# A nanobody against a lipoate protein ligase domain from Mycoplasmopsis cynos

The target is a lipoate protein ligase C-terminal domain-containing protein from Mycoplasmopsis cynos, and the sequence used may cover just one domain of it. The site is mostly helical, with hydrophobic side chains lying beside charged and polar ones. Every structure and outcome here is a prediction, and none rests on a binding measurement.

Target sequence: MLGKNPEFSFFSEKKLDGGILGINANVKENKITQIKFEGDFLTLLGTEYIEKLLINQDFEKANIRKILLMVENLENYFGQISVNEIIDIMFGE

Starting nanobody: DVQLVESGGGLVQPGGSLRLSCAASGDISGIFDMGWYRQAPGKQRELVATIASDGFTLYADSVKGRFTISRDNAKNTVYLQMNSLRPEDTAVYYCNARKFIGPDSLEDYWGQGTLVTVSS

Predicted structure:
Amino acid sequence: MLGKNPEFSFFSEKKLDGGILGINANVKENKITQIKFEGDFLTLLGTEYIEKLLINQDFEKANIRKILLMVENLENYFGQISVNEIIDIMFGE
Amino acid sequence: DVQLVESGGGLVQPGGSLRLSCAASGDISGIFDMGWYRQAPGKQRELVATIASDGFTLYADSVKGRFTISRDNAKNTVYLQMNSLRPEDTAVYYCNARKFIGPDSLEDYWGQGTLVTVSS
Repeated sequence: MLGKNPEFSFFSEKKLDGGILGINANVKENKITQIKFEGDFLTLLGTEYIEKLLINQDFEKANIRKILLMVENLENYFGQISVNEIIDIMFGE
Repeated sequence: DVQLVESGGGLVQPGGSLRLSCAASGDISGIFDMGWYRQAPGKQRELVATIASDGFTLYADSVKGRFTISRDNAKNTVYLQMNSLRPEDTAVYYCNARKFIGPDSLEDYWGQGTLVTVSS
């Protein structure tokens, strides 16, 4: 019943001041194996670059927040949606 | 405050290599990442590479495979190894450090800049 290599998927969506952001992801062995940002928000460059950065990263709030903060000009990918808003959707707060 | 001291710039032929160094001193606790930006004449300053305290790195596409950022935590120093240099790499290279000044607020600190000229 309880696996030693947990695998799960989720979809979480929230209406924000910057639009509607949904996150569809698969996690295996505490690493992101698939992630897609969906919804209705302004994005100049799309989100594919950010999705690629997150693949194989540890699915931990501090780790994901670190990566997003390192990205220069995050607004080109997510418009007015902030790092904290992305983290809240991804980790359920 | 954080002080950043850069070194290693100079004149080099195309295809050559240089290694830039940046030593951080002062109130260095809370540094989030350190890295290198560059500014060529008539252009905006652009990111070259950055490294987080845990070693995670990001690079500009234009330098991937040619430049390597690394850090020596004991010396609070980051390095930029620049290989296969091209004339378009000519710029003033600035060391940058970002430090938390609040839960979600980062402050930038900059070095003086070091000139890299790639010319035959």

Numbering runs sequentially along each chain and follows no antibody scheme.

In the starting model, the nanobody's CDR1 residue Phe32 lies against target Lys66, Leu69 and Met70. From CDR2, Ala52, Phe56 and Leu58 also meet Met70, and Asp54 forms a salt bridge with target Lys66. From CDR3, Arg98 hydrogen-bonds to the backbone of target Leu69, while Pro103 and Asp104 engage target Arg65. Each candidate edits the running best, initially this design, and is compared with it.

## CDR2 and CDR1 along the target helix

F56Y ranks far lower than the starting design. The binder's Phe56 rests against target Lys66, Ile67 and Met70, and with tyrosine there the complex cannot be placed reliably. The added hydroxyl may be awkward beside these largely nonpolar surfaces, though no new contacts are available to check that idea.

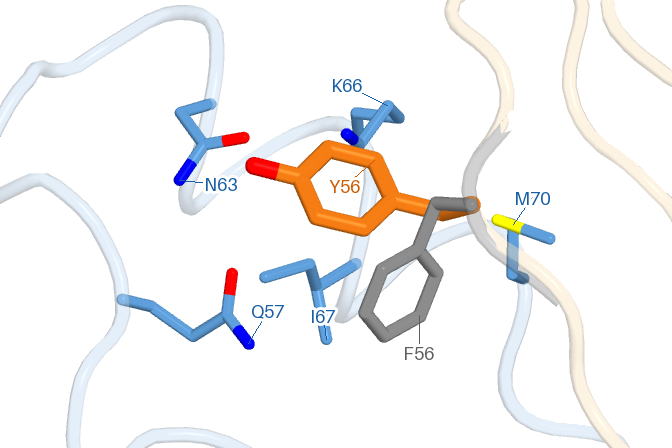
F56Y is laid onto the earlier pose near target Lys66, Ile67 and Met70, with the old side chain gray, the new one orange and target residues blue. Throughout, dashed lines are the polar contacts of just the one model drawn; some don't hold up in repeat predictions, and the text doesn't count them.

D54Y+F56I+L58V also ranks far worse, with no dependable binding geometry. It removes the charge that pairs with target Lys66, replaces the ring over Ile67 and Met70, and shortens the side chain that reaches Leu53. Any of these could be responsible.

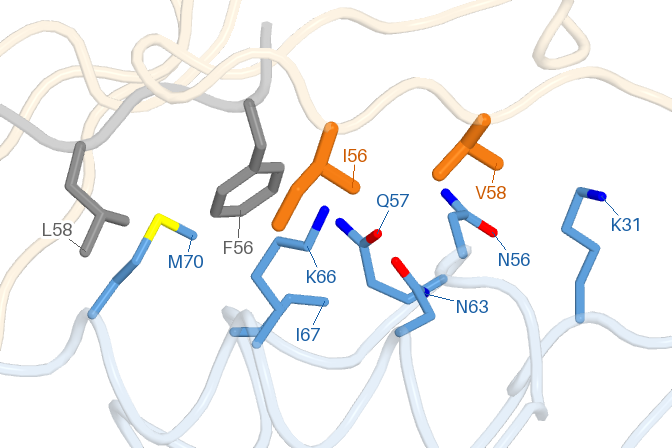
F56I and L58V are shown with target residues including Gln57, Lys66, Ile67 and Met70.

With F56V alone, the design ranks far lower. Valine is hydrophobic but much smaller than phenylalanine, and it probably cannot span target Lys66, Ile67 and Met70 as the ring does. The model settles on no clear arrangement, which suggests that greasiness alone is insufficient here.

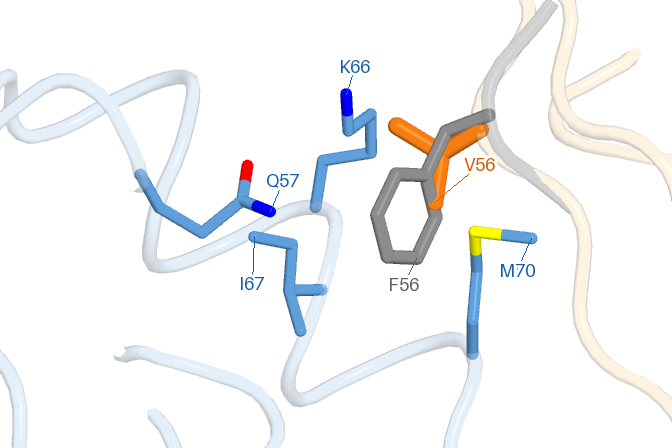
F56V is overlaid on the earlier pose beside target Gln57, Lys66, Ile67 and Met70.

The next candidate, F32V+D54E+F100R, ranks far worse and leaves the docking uncertain. Valine offers less surface to target Lys66, Leu69 and Met70, and glutamate keeps the charge for Lys66 but carries it farther out. Arginine brings a positive charge to a position that only grazes target Arg65 and Leu69. These possible costs cannot be separated.

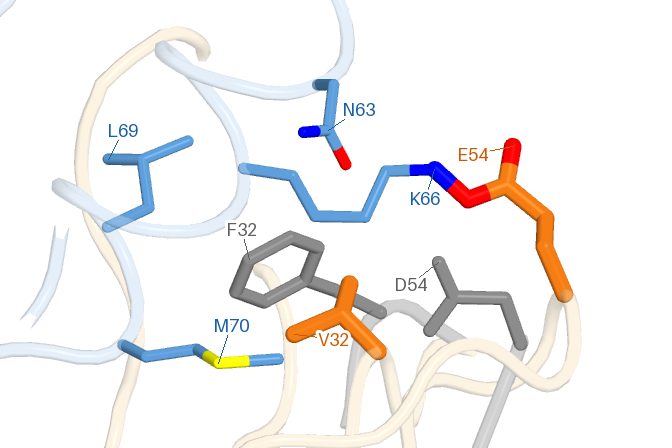
F32V and D54E appear with target Asn63, Lys66, Leu69 and Met70.

I51L+F56W+L58R ranks far lower, again without a trustworthy model of the complex. The binder's Ile51 has only marginal contact with target Met70, whereas Phe56 and Leu58 both sit against it. A bulkier ring could crowd that surface, and arginine puts a charge where leucine meets target Leu53. The starting design remains the running best.

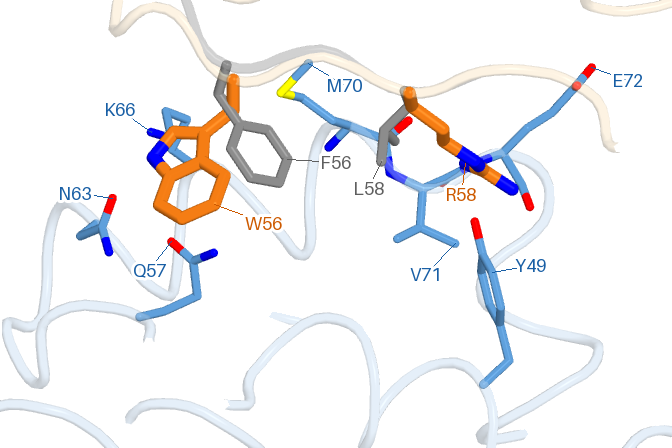
F56W and L58R are superimposed on the earlier pose near target Tyr49, Gln57, Lys66 and Met70.

## CDR3 and the Arg65 edge

G30S+F100L+P103N ranks higher and becomes the running best. Binder position 30 has no lasting target contact before or after, and Leu100 loses the faint contact that phenylalanine had with target Arg65 and Leu69. Asn103 merely brushes Arg65, where proline made a backbone hydrogen bond, and the binder's Asp104 gives up its salt bridge to that arginine.

The gains lie elsewhere. Framework Tyr37 now rests against target Glu72, and the hydrogen bond from the binder's Arg98 moves from the backbone of target Leu69 to that of Met70. Replacing a rigid proline may let CDR3 settle differently, but no single edit can take the credit.

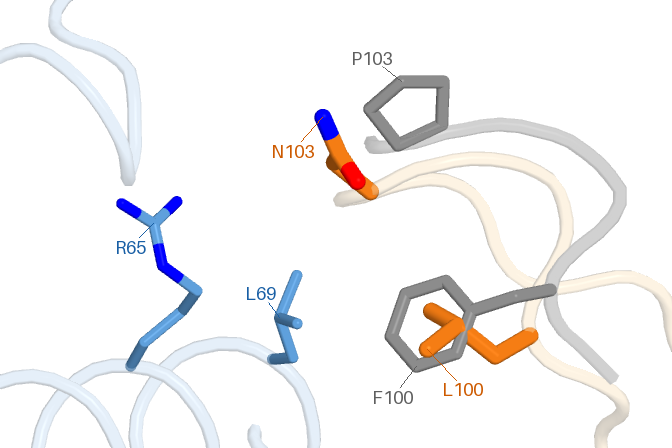
P103N and F100L are shown beside target Arg65 and Leu69.

## The loops around Lys66, Leu69 and Met70

Built on this new running best, D33A+F56Y+L106A ranks worse. The binder's Ala33 sits more closely against target Met70 than aspartate did, and position 106 stays at the fringe of target Leu69. Tyr56 keeps the contacts phenylalanine now makes with target Gln57, Lys66, Ile67 and Met70, so tyrosine can fit in this background.

Elsewhere in the binder, Arg98 adds hydrogen bonds to the backbones of target Leu69 and Val71, Asn103 closes on Arg65, and Phe32 loses Lys66. With so much kept or gained, the contacts do not readily explain the drop.

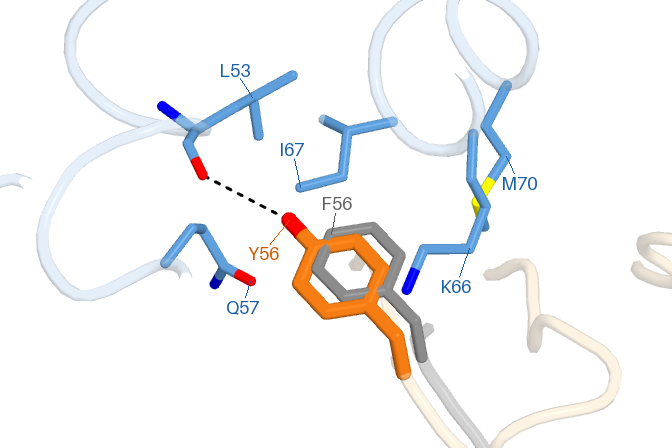
F56Y is shown among target Leu53, Gln57, Lys66, Ile67 and Met70.

D54G+L58F+L106Q ranks far below the running best, and its placement is unresolved. Glycine removes the salt bridge to target Lys66 and may loosen CDR2, while phenylalanine needs more room against target Leu53 and Met70. Glutamine makes the light contact with target Leu69 polar. The blame cannot be divided among them.

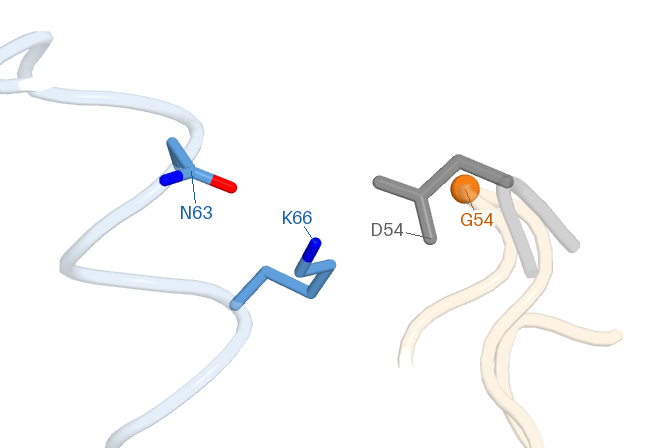
D54G is laid onto the earlier pose next to target Asn63 and Lys66.

For D33E+D54N+F56N the ranking is far lower, with no credible complex. Glu33 lengthens an acidic side chain at the edge of target Met70, and Asn54 keeps roughly the shape of aspartate without the charge for Lys66. Asn56 puts a small amide where a ring covered target Ile67 and Met70. CDR2 thus plausibly loses both charge pairing and hydrophobic cover.

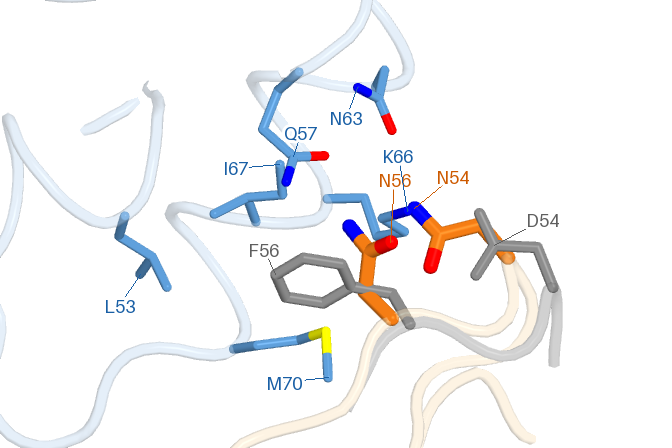
F56N and D54N are overlaid on the earlier pose with target Gln57, Lys66, Ile67 and Met70.

F32W+D54S+L58N likewise ranks far worse and yields no reliable geometry. Tryptophan adds bulk against target Lys66, Leu69 and Met70, serine cannot form the salt bridge, and asparagine presents a polar group to target Leu53. Each is a possible liability, but this candidate isolates none.

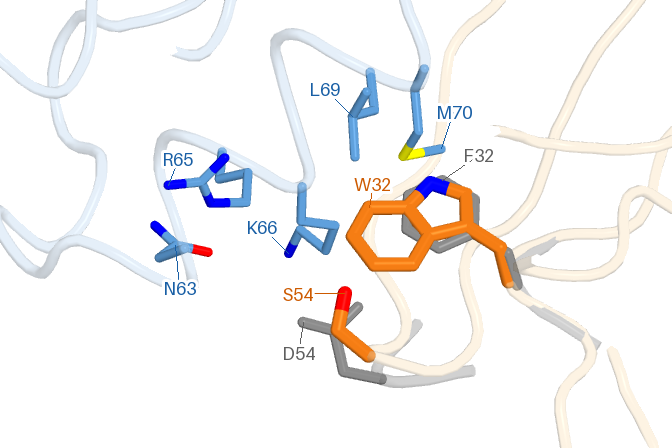
F32W and D54S are placed on the earlier pose near target Lys66, Leu69 and Met70.

## Side chains flanking Met70

On its own, L58V ranks lower. The binder's Leu58 touches both target Leu53 and Met70, whereas valine keeps Met70 and loses Leu53. Both side chains are nonpolar, so the likely difference is reach: leucine is long enough to bridge the two target residues.

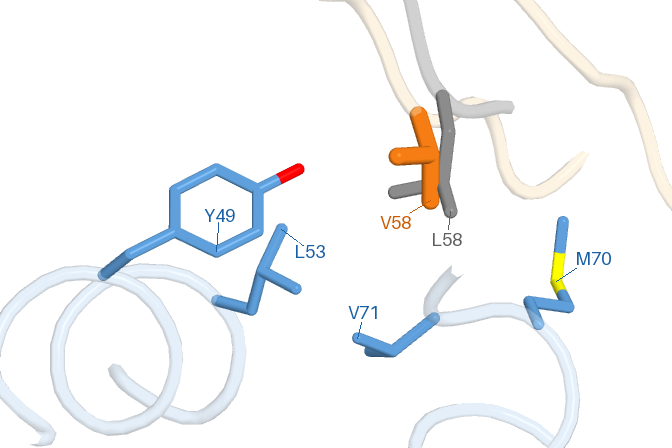
L58V is shown with target Tyr49, Leu53, Met70 and Val71.

R98V ranks far worse. In the running best, the binder's Arg98 donates a hydrogen bond to the backbone of target Met70, near the end of the helix, where exposed carbonyls generally welcome a positive donor. Valine has neither the length nor the polar tip for this, which may be why the model finds no convincing fit.

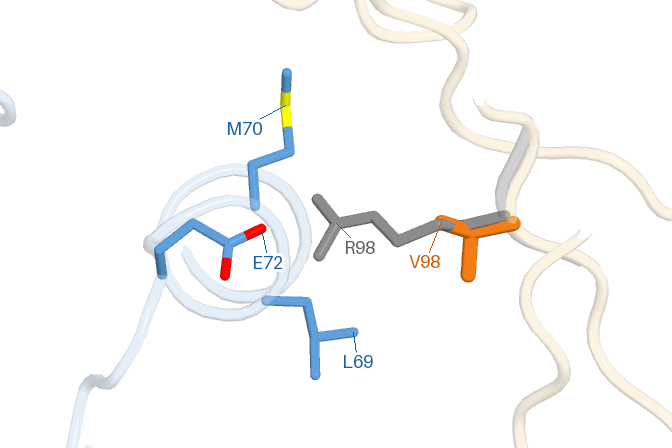
R98V is superimposed on the earlier pose beside target Leu69, Met70 and Glu72.

F32L ranks better and is carried forward as the running best. Leucine keeps the contacts phenylalanine made with target Lys66, Leu69 and Met70. Around it, the binder's Asp33 and Arg98 now lie against Met70 and Asp104 lies against target Asn84, although Phe56 loses Lys66. A somewhat smaller, more flexible hydrophobe seems to let neighboring residues sit closer to the target.

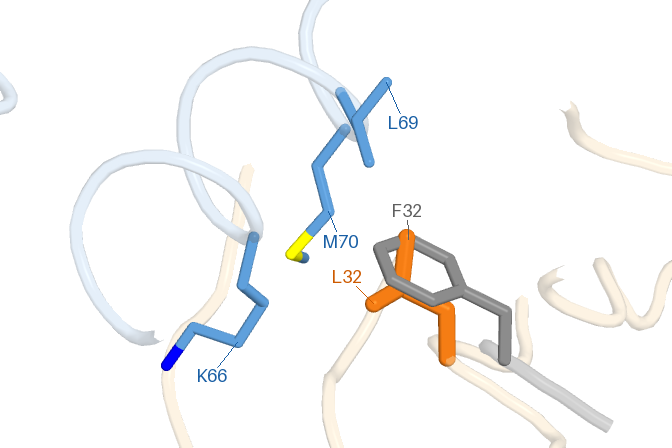
F32L appears against target Lys66, Leu69 and Met70.

L58N, made on that design, ranks far lower and has no well-defined docking. Asparagine is close to leucine in shape, but its amide would face target Leu53 and Met70, which offer little hydrogen bonding. Set beside the milder loss with valine, this suggests that nonpolar character matters even more than reach at binder position 58.

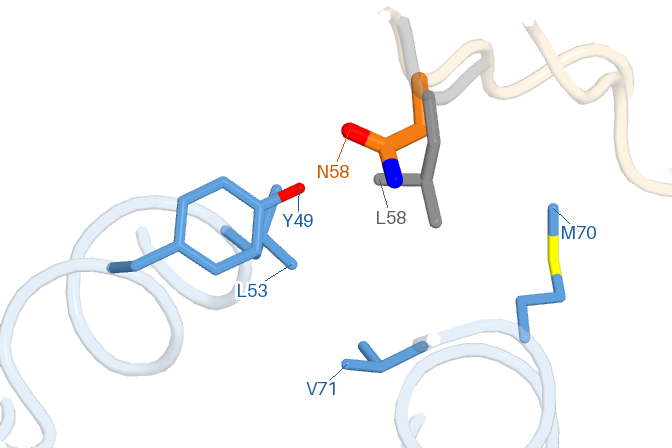
L58N is laid onto the earlier pose near target Tyr49, Leu53, Met70 and Val71.

## The rim near Asn84

A52S+N103P+D104N ranks far worse, and the complex cannot be modelled with confidence. Serine adds a hydroxyl where the binder's Ala52 meets target Met70, and proline returns to a position that skims target Arg65 and Leu69. Asn104 could still hydrogen-bond to target Asn84, but lacks aspartate's charge. Which change matters is unclear.

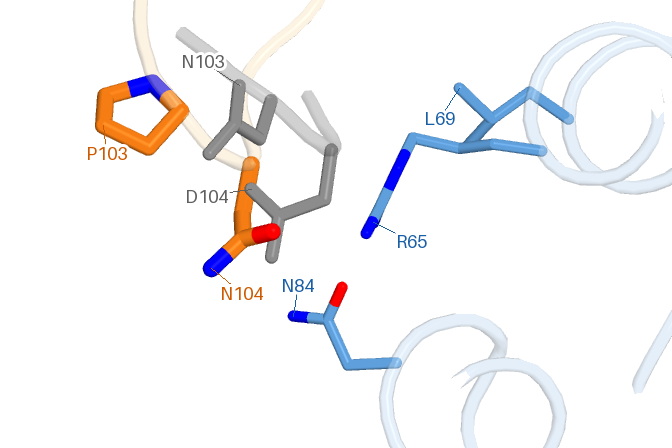
D104N and N103P are overlaid on the earlier pose with target Arg65, Leu69 and Asn84.

D104L by itself ranks far lower, with the binder's position again uncertain. The binder's Asp104 lies against target Asn84 and hydrogen-bonds to it, and a leucine side chain cannot make that bond. This part of the rim appears to need a polar partner.

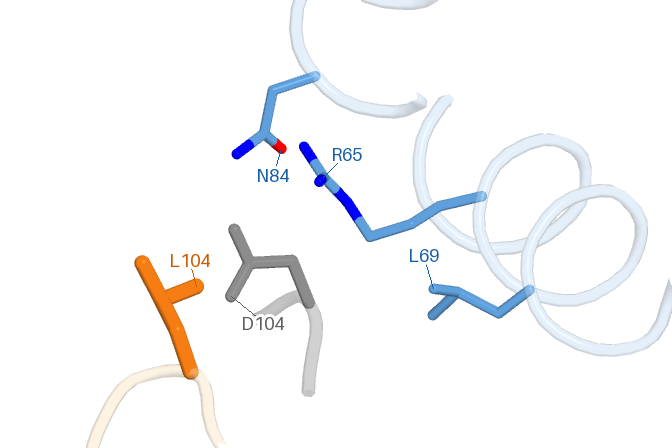
D104L is placed on the earlier pose beside target Arg65, Leu69 and Asn84.

## The assembled interface

The best design overall carries G30S+F32L+F100L+P103N. It ranks far higher than the start, although its predicted interface is only moderately confident.

Final nanobody: DVQLVESGGGLVQPGGSLRLSCAASGDISSILDMGWYRQAPGKQRELVATIASDGFTLYADSVKGRFTISRDNAKNTVYLQMNSLRPEDTAVYYCNARKLIGNDSLEDYWGQGTLVTVSS

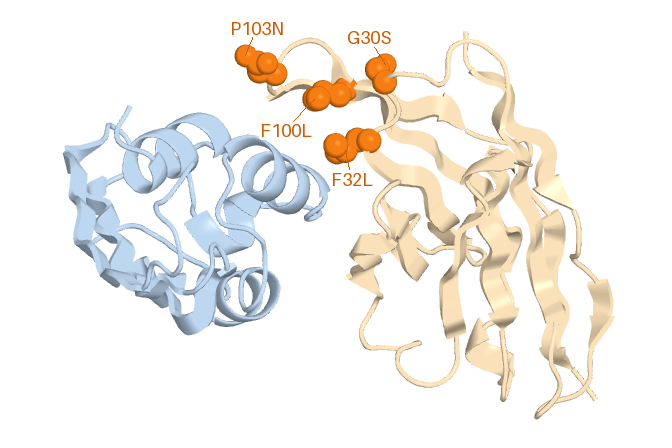
The whole final complex is shown with the target pale blue, the binder pale orange and the side chains that differ from the start as orange spheres.

The predictions favor a binder that surrounds target Met70 with well-fitted nonpolar side chains. That means leucine over phenylalanine at binder position 32, phenylalanine at 56 to cover target Ile67 as well, and leucine at 58 to reach target Leu53. Ala52 completes this patch, though it is never tested alone.

Around the patch, the models favor Arg98, which hydrogen-bonds to the Met70 backbone and, in the final design, forms a salt bridge with target Glu72. Framework Tyr37 and Leu47 also meet Glu72. The binder's Asp104 supplies a polar partner for target Asn84, and Asp54 pairs with target Lys66. Every candidate that changes Asp54 ranks far lower, but always with other edits present. Ser30, Leu100 and Asn103 are supported only as a set, and they show that the original polar bonds to target Arg65 can be given up.

The changes the predictions disfavor are shrinking binder position 56 or adding a hydroxyl to its ring, shortening position 58 or making it polar, and replacing Arg98 or Asp104 with an aliphatic side chain.